The target is a DUF3768 domain-containing protein from bacteria.

Target sequence: MDAIMNDVKVQRIALLNDAFRKSGFGVVLTCGVQSVHDLQVLLKAVREFNSFDENNDPYGERDFGRINWFGDKVFWKIDYYNRSMDAWEDPLSPNCQRVLTVMLADEY

Starting nanobody, numbered sequentially along the chain: QLQLVESGGGLVQAGGSMRLSCAASGTLVSYVVGWHRQAPGKQRELVAKIIAVLIYYDDSVKGRFTISRDNTKNTVYLQMNSLKVEDTAVYYCAAKDIVKPDLKYWGQGTQVTVSS

Modelled complex:
């Protein structure tokens, strides 16, 4: 029973994270990422990212990914903020505010 | 080592306006940036903060204060309108790295005094 409910919760989190990432809204670009080759195409690759597996997404939340981009290792991740942006928020809460950060691996 | 310098404070009559600036020694694009204030005898309180497109205001300033960011100048602003005597405080700029959240930096503060 609990394992089935956890799977449903994780699938819903993943759907929300996918929708958020694909929107292109709320994205933070670190300093290093702003100097990469063809940044706008990289951001499109982030929006369209679908290379999840058990090694890179073991909990199935689809909240992190890695992209090899013209010799750079690029990471993206989604963080969950409460309304006052001072703490973590439950990703299923209606008060959750998502931020997607795109960064170089050596900035992480 | 990010350094933050606040400016724009001073004396203003109630009902007036003032704009504070927080100039950073480097890029702020990967930071949560906020304005805090501390009135005499009170604890420092959050006034407003900005991350990406998300903005938060304390209820006491909502509708009167506006936070904004100019990433080309590495500067965050606090536009304060319809100022009240209770807005009198030292205003501090703070920045917390979104990637390495233990890295948090504070400015030295700028005094805002609202007279009736």
């Amino acid at each position: 029973m609990d394992a089935i409910m956890n799977d449903v919760k994780v699938q819903r989190i993943a759907l929300l994270n996918d929708a958020f990432r694909k929107s292109g809204f709320g994205v933070v670009l670190t300093c290093g990422v702003q100097s990469v080759h063809d940044l706008q195409v990289l951001l499109k690759a982030v929006r369209e990212f679908n290379s999840f597996d058990e090694n890179n997404d073991p909990y199935g939340e689809r909240d992190f990914g890695r992209i090899n981009w013209f010799g750079d290792k690029v990471f993206w991740k989604i963080d969950y903020y409460n309304r006052s942006m001072d703490a973590w928020e439950d990703p299923l809460s209606p008060n959750c505010q998502r931020v997607l950060t795109v960064m170089l691996a050596d900035e992480y | 080592q990010l350094q933050l310098v606040e400016s724009g404070g001073g004396l203003v009559q109630a009902g007036g306006s003032m704009r504070l600036s927080c100039a950073a020694s480097g890029t702020l694009v990967s930071y949560v940036v906020g304005w805090h204030r501390q009135a005499p005898g009170k604890q420092r309180e959050l006034v407003a903060k900005i991350i990406a497109v998300l903005i938060y205001y304390d209820d006491s300033v909502k509708g009167r204060f506006t936070i904004s960011r100019d990433n080309t100048k590495n500067t965050v602003y606090l536009q304060m309108n319809s100022l009240k005597v209770e807005d009198t405080a030292v205003y501090y700029c703070a920045a917390k790295d979104i990637v390495k959240p233990d890295l948090k930096y504070w400015g030295q503060g700028t005094q805002v005094t609202v007279s009736s």

All structures and binding effects described here are computed predictions, not measurements.

## Round 1: Ala52Asn

Ala52Asn, in CDR2, ranks about level with the starting design, which remains the reference. Alanine rests against target Gly26. Asparagine keeps that contact, reaches target Val28 and hydrogen-bonds to the backbone of target Gly26 and Val27. These additions bring no net benefit, perhaps because they only repay the cost of taking the amide out of water.

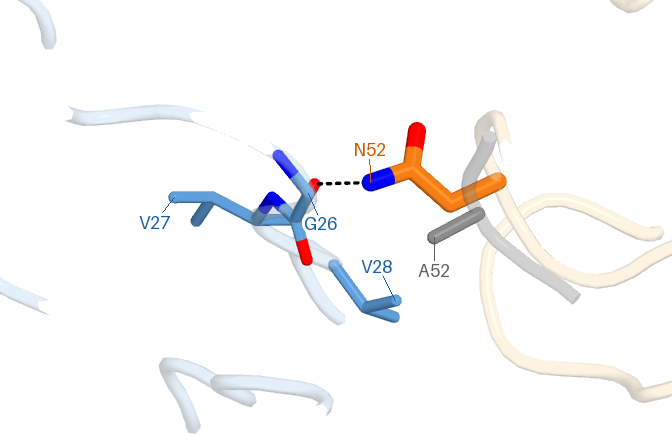
Ala52Asn is shown with the old side chain in gray, the new one in orange and target Gly26, Val27 and Val28 in blue. Only one of the repeated predictions is pictured each time, with dashes for its possible hydrogen bonds; the text goes by what most predictions agree on, which may be fewer bonds.

## Round 2: Val29Thr + Lys96Trp + Pro101Lys

Val29Thr + Lys96Trp + Pro101Lys ranks higher and becomes the reference. In CDR1, Val29 only brushes the target, whereas the similarly sized threonine brings a hydroxyl and hydrogen-bonds to target Gln34 and the backbone of target Leu29. In CDR3, position 96 has no lasting target contact before or after, and the new Lys101 just reaches target Asp79.

Binder Ile98 also takes over target Tyr81 from binder Ile51, which loses its packing on target Met85. The hydrogen bonds are a plausible source of the gain, but the mutations are not tested separately.

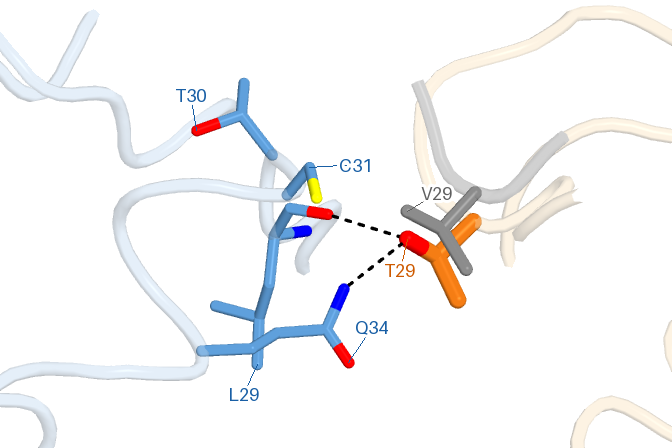
Val29Thr is shown beside target Leu29, Thr30, Cys31 and Gln34.

## Round 3: Ser30Asn

With Ser30Asn, the design ranks far lower than the reference. The small CDR1 serine lies against target Thr30, and the variant cannot be placed reliably on the target. The longer amide may not fit here.

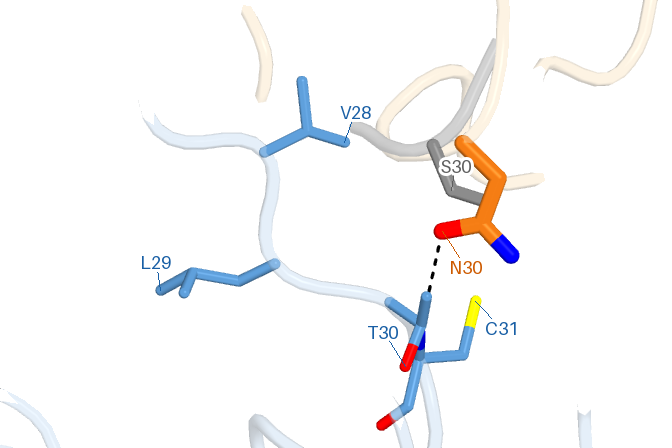
Ser30Asn appears with target Val28 through Cys31.

## Round 4: Lys49Val

Lys49Val ranks far lower. This CDR2 lysine hydrogen-bonds to the backbone of target Ser84 and Met85 and also packs against that methionine. The variant gives no dependable complex, probably because valine has neither lysine's reach nor its hydrogen-bonding amine.

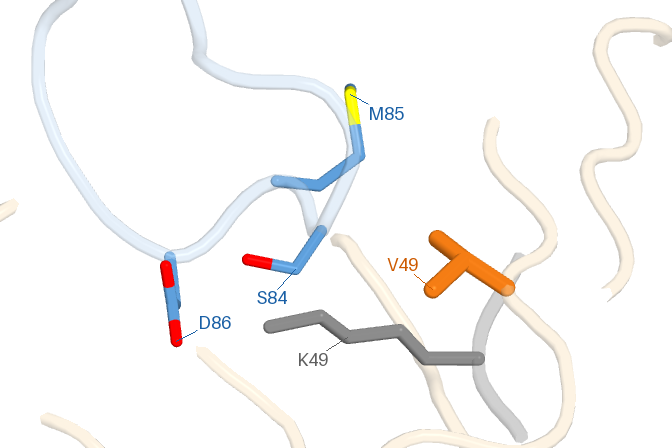
Lys49Val is drawn with target Ser84, Met85 and Asp86.

## Round 5: Ile98Leu

Ile98Leu drops the design far below the reference. In CDR3, isoleucine sits against target Tyr81; with leucine, the binding arrangement becomes uncertain. The two side chains are equal in size and similarly hydrophobic, which suggests that shape matters here.

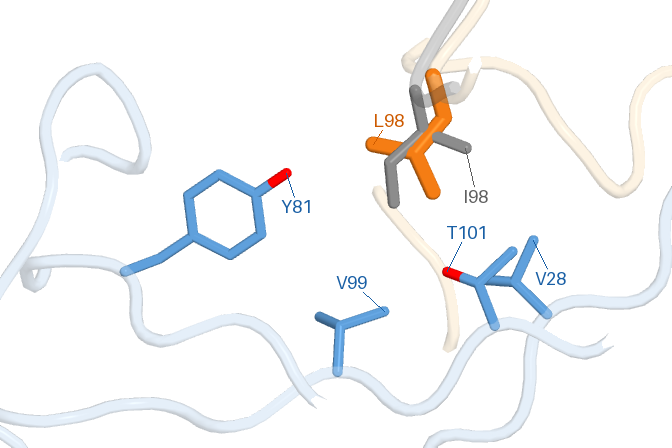
Ile98Leu is shown among target Val28, Tyr81, Val99 and Thr101.

## Round 6: Ala52Val

The Ala52Val variant ranks much lower. Alanine's methyl lies on target Gly26, while valine leaves no trustworthy model of the complex. Since the larger asparagine is tolerated, the likely trouble is hydrophobic bulk branching close to the backbone, more than size alone.

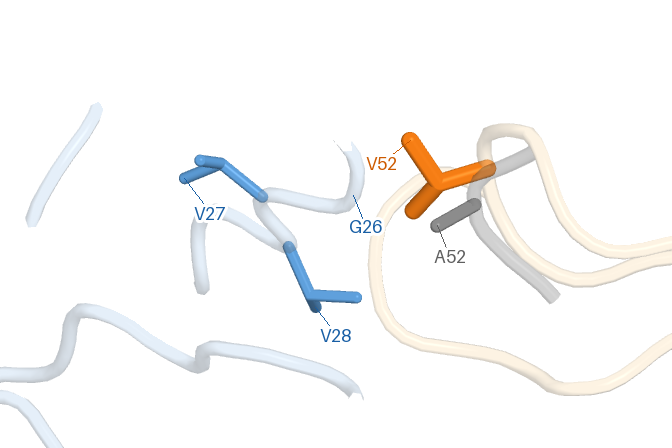
Ala52Val appears beside target Gly26, Val27 and Val28.

## Round 7: Lys49His + Ile98Val + Val99Lys

Together, Lys49His + Ile98Val + Val99Lys rank far lower. The mutations replace the lysine that bonds to the target backbone, shorten the side chain on target Tyr81, and put a charge where binder Val99 meets target Met103 and Tyr108. Any of these could hurt, and the modelled complex is too uncertain to say which does.

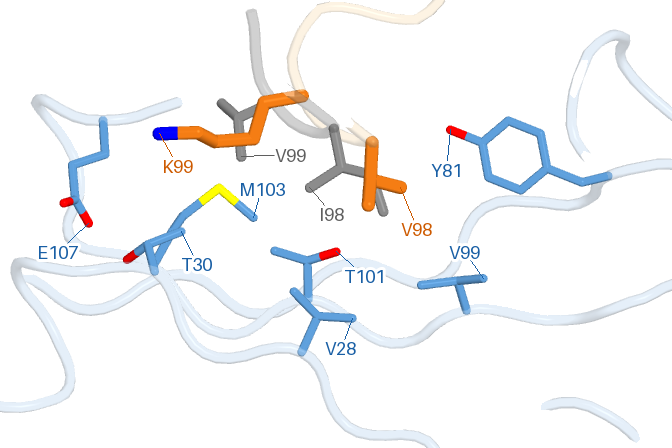
Val99Lys and Ile98Val are drawn with target residues including Val28, Tyr81, Met103 and Glu107.

## Round 8: Ile98Val

On its own, Ile98Val ranks lower. Isoleucine packs against target Tyr81, but valine only grazes target Val28, Tyr81 and Thr101. Binder Ile51 regains target Met85 without making up the difference. Valine keeps isoleucine's branching while lacking its reach, which may explain why it costs less than leucine.

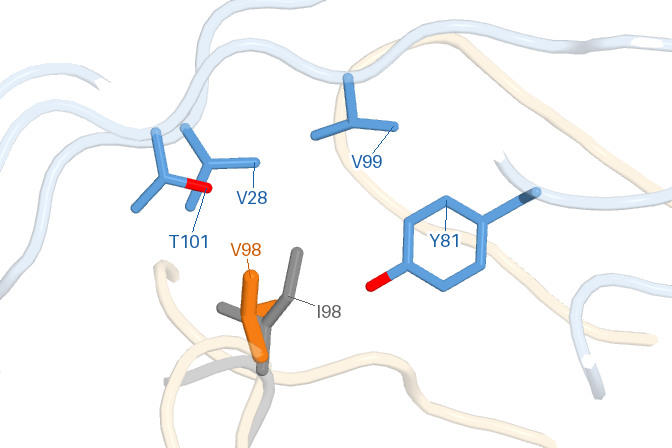
Ile98Val is shown with target Val28, Tyr81, Val99 and Thr101.

## Round 9: Ile55Tyr

Ile55Tyr ranks far lower than the reference. The CDR2 isoleucine makes only glancing contact with target Met85, yet the tyrosine variant has no reliable placement. The contacts do not explain so large a loss.

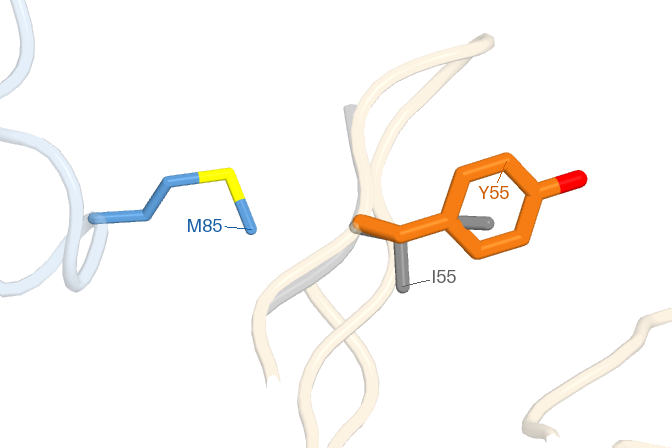
Ile55Tyr appears next to target Met85.

## Round 10: Ile51Leu

Ile51Leu ranks higher and is carried into the new reference. In CDR2, isoleucine lies against target Val28, whereas leucine settles on target Tyr81. Meanwhile, binder Ile98 gives up that ring and binder Ala52 loosens from target Gly26. Leucine branches farther from the backbone, which may present a better hydrophobic surface to the tyrosine.

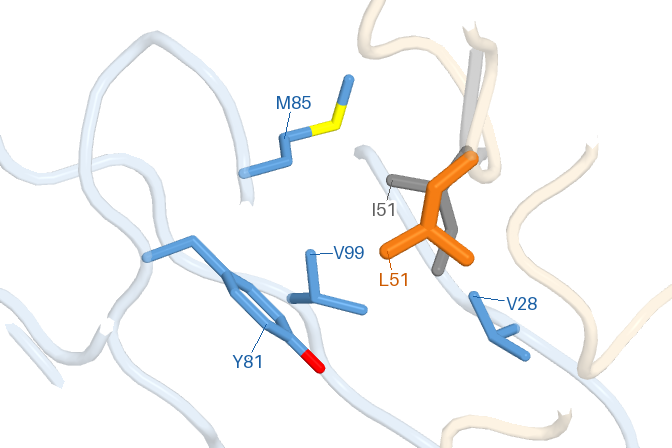
Ile51Leu is drawn among target Val28, Tyr81, Met85 and Val99.

## Round 11: Thr27Ile + Leu54Ala + Val99Ile

The combination Thr27Ile + Leu54Ala + Val99Ile ranks much lower. In the reference, binder Thr27 meets target Cys31, binder Leu54 meets target Met85 and Gln97, and binder Val99 meets target Met103. No clear binding mode emerges for the variant. Lost hydrophobic surface at 54 or crowding at the other positions could be responsible.

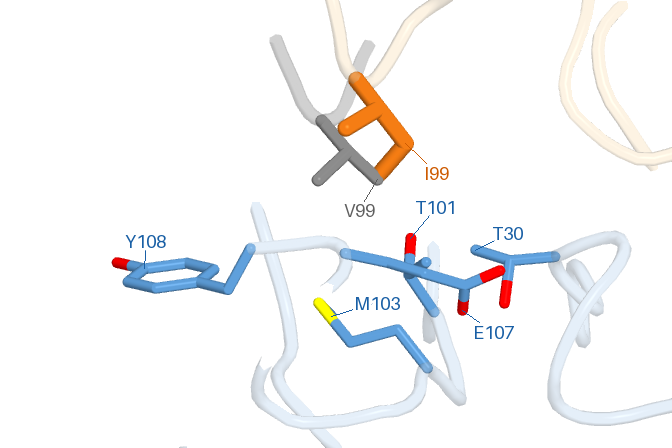
Val99Ile is shown with target Thr30, Thr101, Met103, Glu107 and Tyr108.

## Round 12: Thr29Leu + Tyr56Asp + Ile98Tyr

Thr29Leu + Tyr56Asp + Ile98Tyr falls far below the reference. The binder loses its hydrogen-bonding hydroxyl at 29, trades the ring on target Ser84 for a carboxylate, and gains a bulky aromatic where its Ile98 touches target Val28. The new contacts cannot be read with confidence, and no single mutation can be blamed.

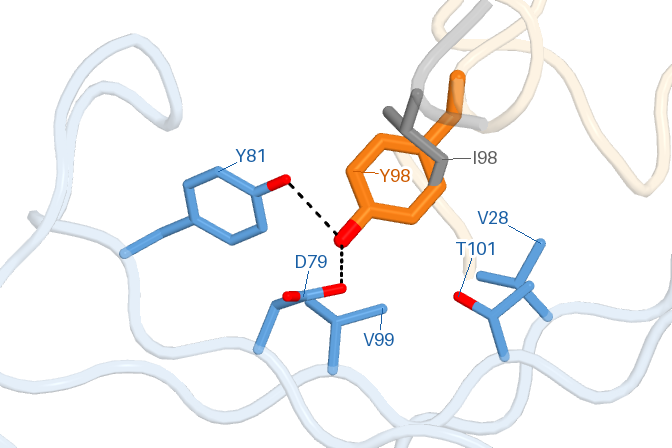
Ile98Tyr appears with target Val28, Asp79, Tyr81, Val99 and Thr101.

## Round 13: Ala52Leu

Ala52Leu ranks lower. Alanine now only skims target Gly26 and Val28, while leucine packs along target Gly26, Val27 and Val28. Binder Lys100 also gains contact with target Glu107, but binder Leu51 comes off target Tyr81. Hydrophobic bulk at 52 may disturb its neighbour's more useful packing.

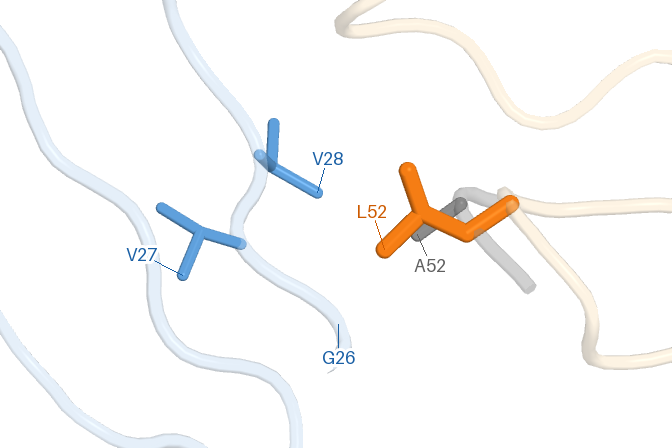
Ala52Leu is drawn beside target Gly26, Val27 and Val28.

## Round 14: Val53Asn + Ile98Asn + Lys101Glu

With Val53Asn + Ile98Asn + Lys101Glu, the design ranks far lower. Polar amides replace hydrophobic side chains near target Gly26 and Val28, and the complex is no longer well defined. Glutamate at 101 could relieve repulsion from target Lys77, but target Asp79 is also nearby. These effects cannot be separated.

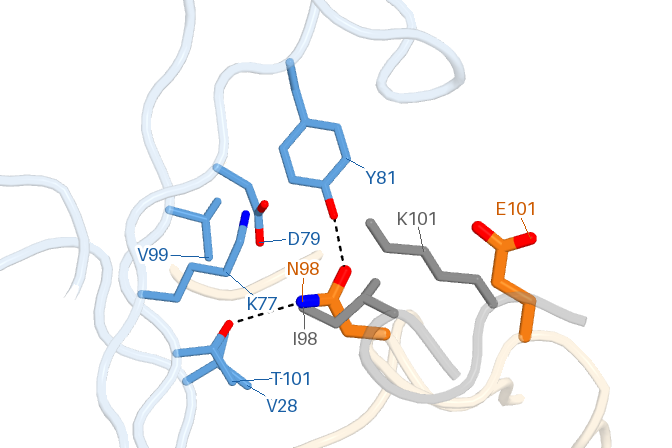
Ile98Asn and Lys101Glu are shown with target residues including Val28, Lys77, Asp79 and Tyr81.

## Round 15: Val32Ile

Val32Ile ranks higher, and the variant takes over as the reference. The CDR1 valine has no persistent target contact, while isoleucine lightly touches target Tyr81 and Met85. Binder Lys101 also forms a salt bridge with target Asp79. The extra carbon may fill a small gap or help position the neighbouring loops.

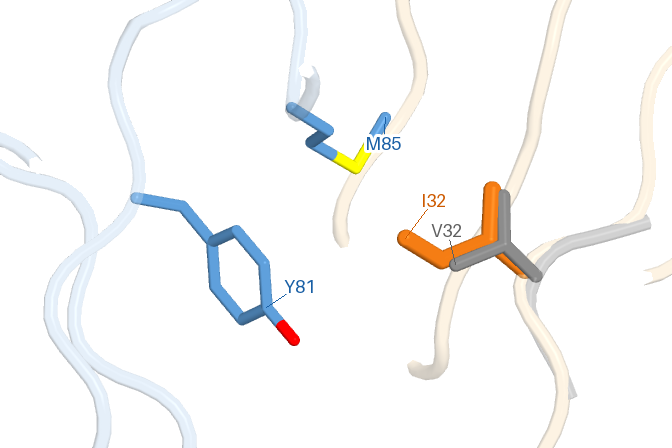
Val32Ile appears with target Tyr81 and Met85.

## Round 16: Tyr56Asp

Tyr56Asp alone ranks far lower. Both side chains touch target Ser84 from CDR2, but with aspartate, binder Lys49 loses its hydrogen bond to the backbone of target Met85. The carboxylate may draw that lysine away. Binder Lys101 is no longer close to the like charge of target Lys77, but any relief appears insufficient.

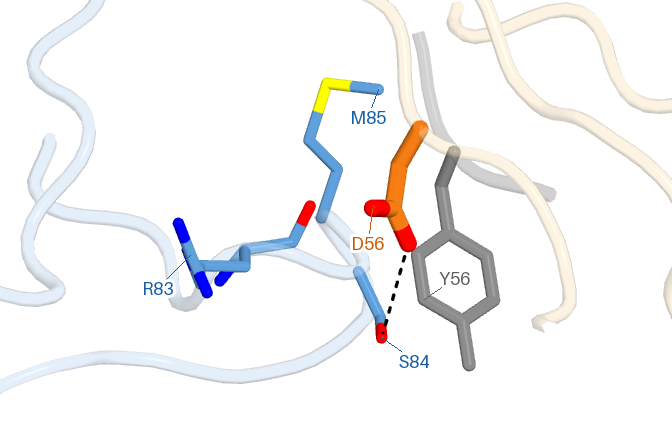
Tyr56Asp is drawn with target Arg83, Ser84 and Met85.

## Round 17: Tyr56Trp

The Tyr56Trp variant ranks lower than the reference. Tryptophan preserves the packing on target Ser84, though the salt bridge between binder Lys101 and target Asp79 disappears, for no evident local reason. Another aromatic seems a closer substitute than aspartate, without matching tyrosine.

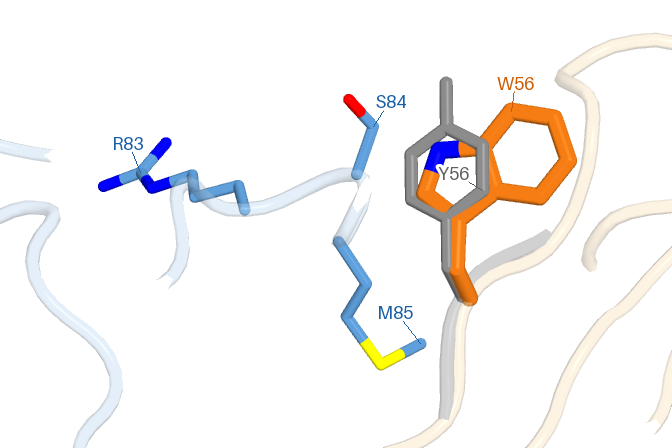
Tyr56Trp is shown beside target Arg83, Ser84 and Met85.

## Round 18: Thr29Pro + Val53Ile + Tyr56Ile

Thr29Pro + Val53Ile + Tyr56Ile ranks much lower. Proline has no hydroxyl or backbone NH, and the hydrogen bonds to target Leu29 and Gln34 vanish. Binder residue 53 shifts from target Phe25 to Gly26, and binder residue 56 exchanges target Ser84 for faint contacts nearby. Binder Leu51 also moves from target Tyr81 to Met85. The loss may be shared among these changes.

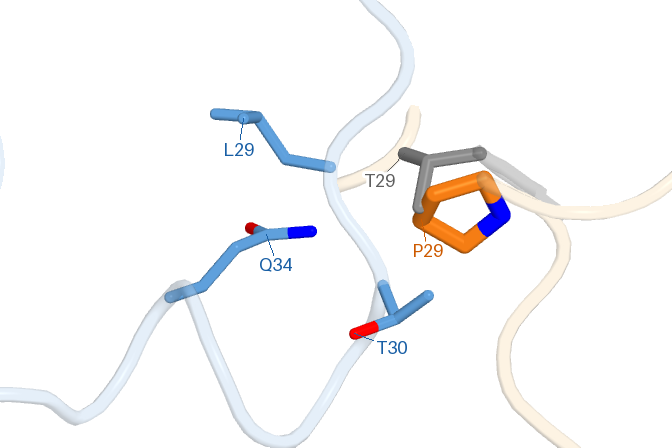
Thr29Pro appears with target Leu29, Thr30 and Gln34.

## What the target favors

The best design of the series carries Val29Thr + Val32Ile + Ile51Leu + Lys96Trp + Pro101Lys. It ranks far higher than the start, and its interface is predicted with confidence.

Final sequence: QLQLVESGGGLVQAGGSMRLSCAASGTLTSYIVGWHRQAPGKQRELVAKILAVLIYYDDSVKGRFTISRDNTKNTVYLQMNSLKVEDTAVYYCAAWDIVKKDLKYWGQGTQVTVSS

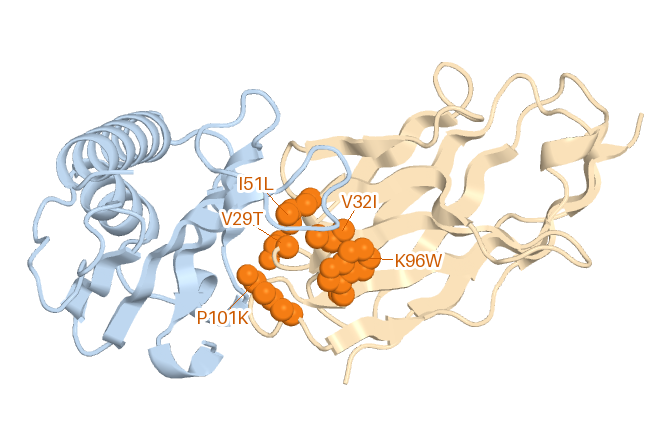
The whole final complex shows the target in pale blue and the binder in pale orange, with side chains that differ from the start as orange spheres.

The predictions favor a binder that hydrogen-bonds to the target's backbone. Binder Lys49 supplies a long donor for target Ser84 and Met85, and binder Thr29 a small polar group for target Leu29 and nearby Gln34, although threonine's benefit is seen only in combination. Compact binder Thr27 and Ser30 fit against target Cys31 and Thr30, respectively.

They also favor closely fitted hydrophobic side chains: binder Leu51 on target Tyr81 and Val99, binder Ile98 on target Val28, and isoleucine at binder position 32. Further packing comes from binder Val53 on target Phe25, binder Leu54 on target Met85 and Gln97, and binder Val99 on target Met103 and Tyr108, though none of these is varied alone. Tyrosine is the best residue tried at binder position 56, against target Ser84. Binder Lys101 pairs with target Asp79 despite the nearby target Lys77.

On the binder, the predictions argue against replacing Lys49, reshaping or shortening Ile98, and introducing asparagine at 30, larger hydrophobic residues at 52, tyrosine at 55, or aspartate or tryptophan at 56.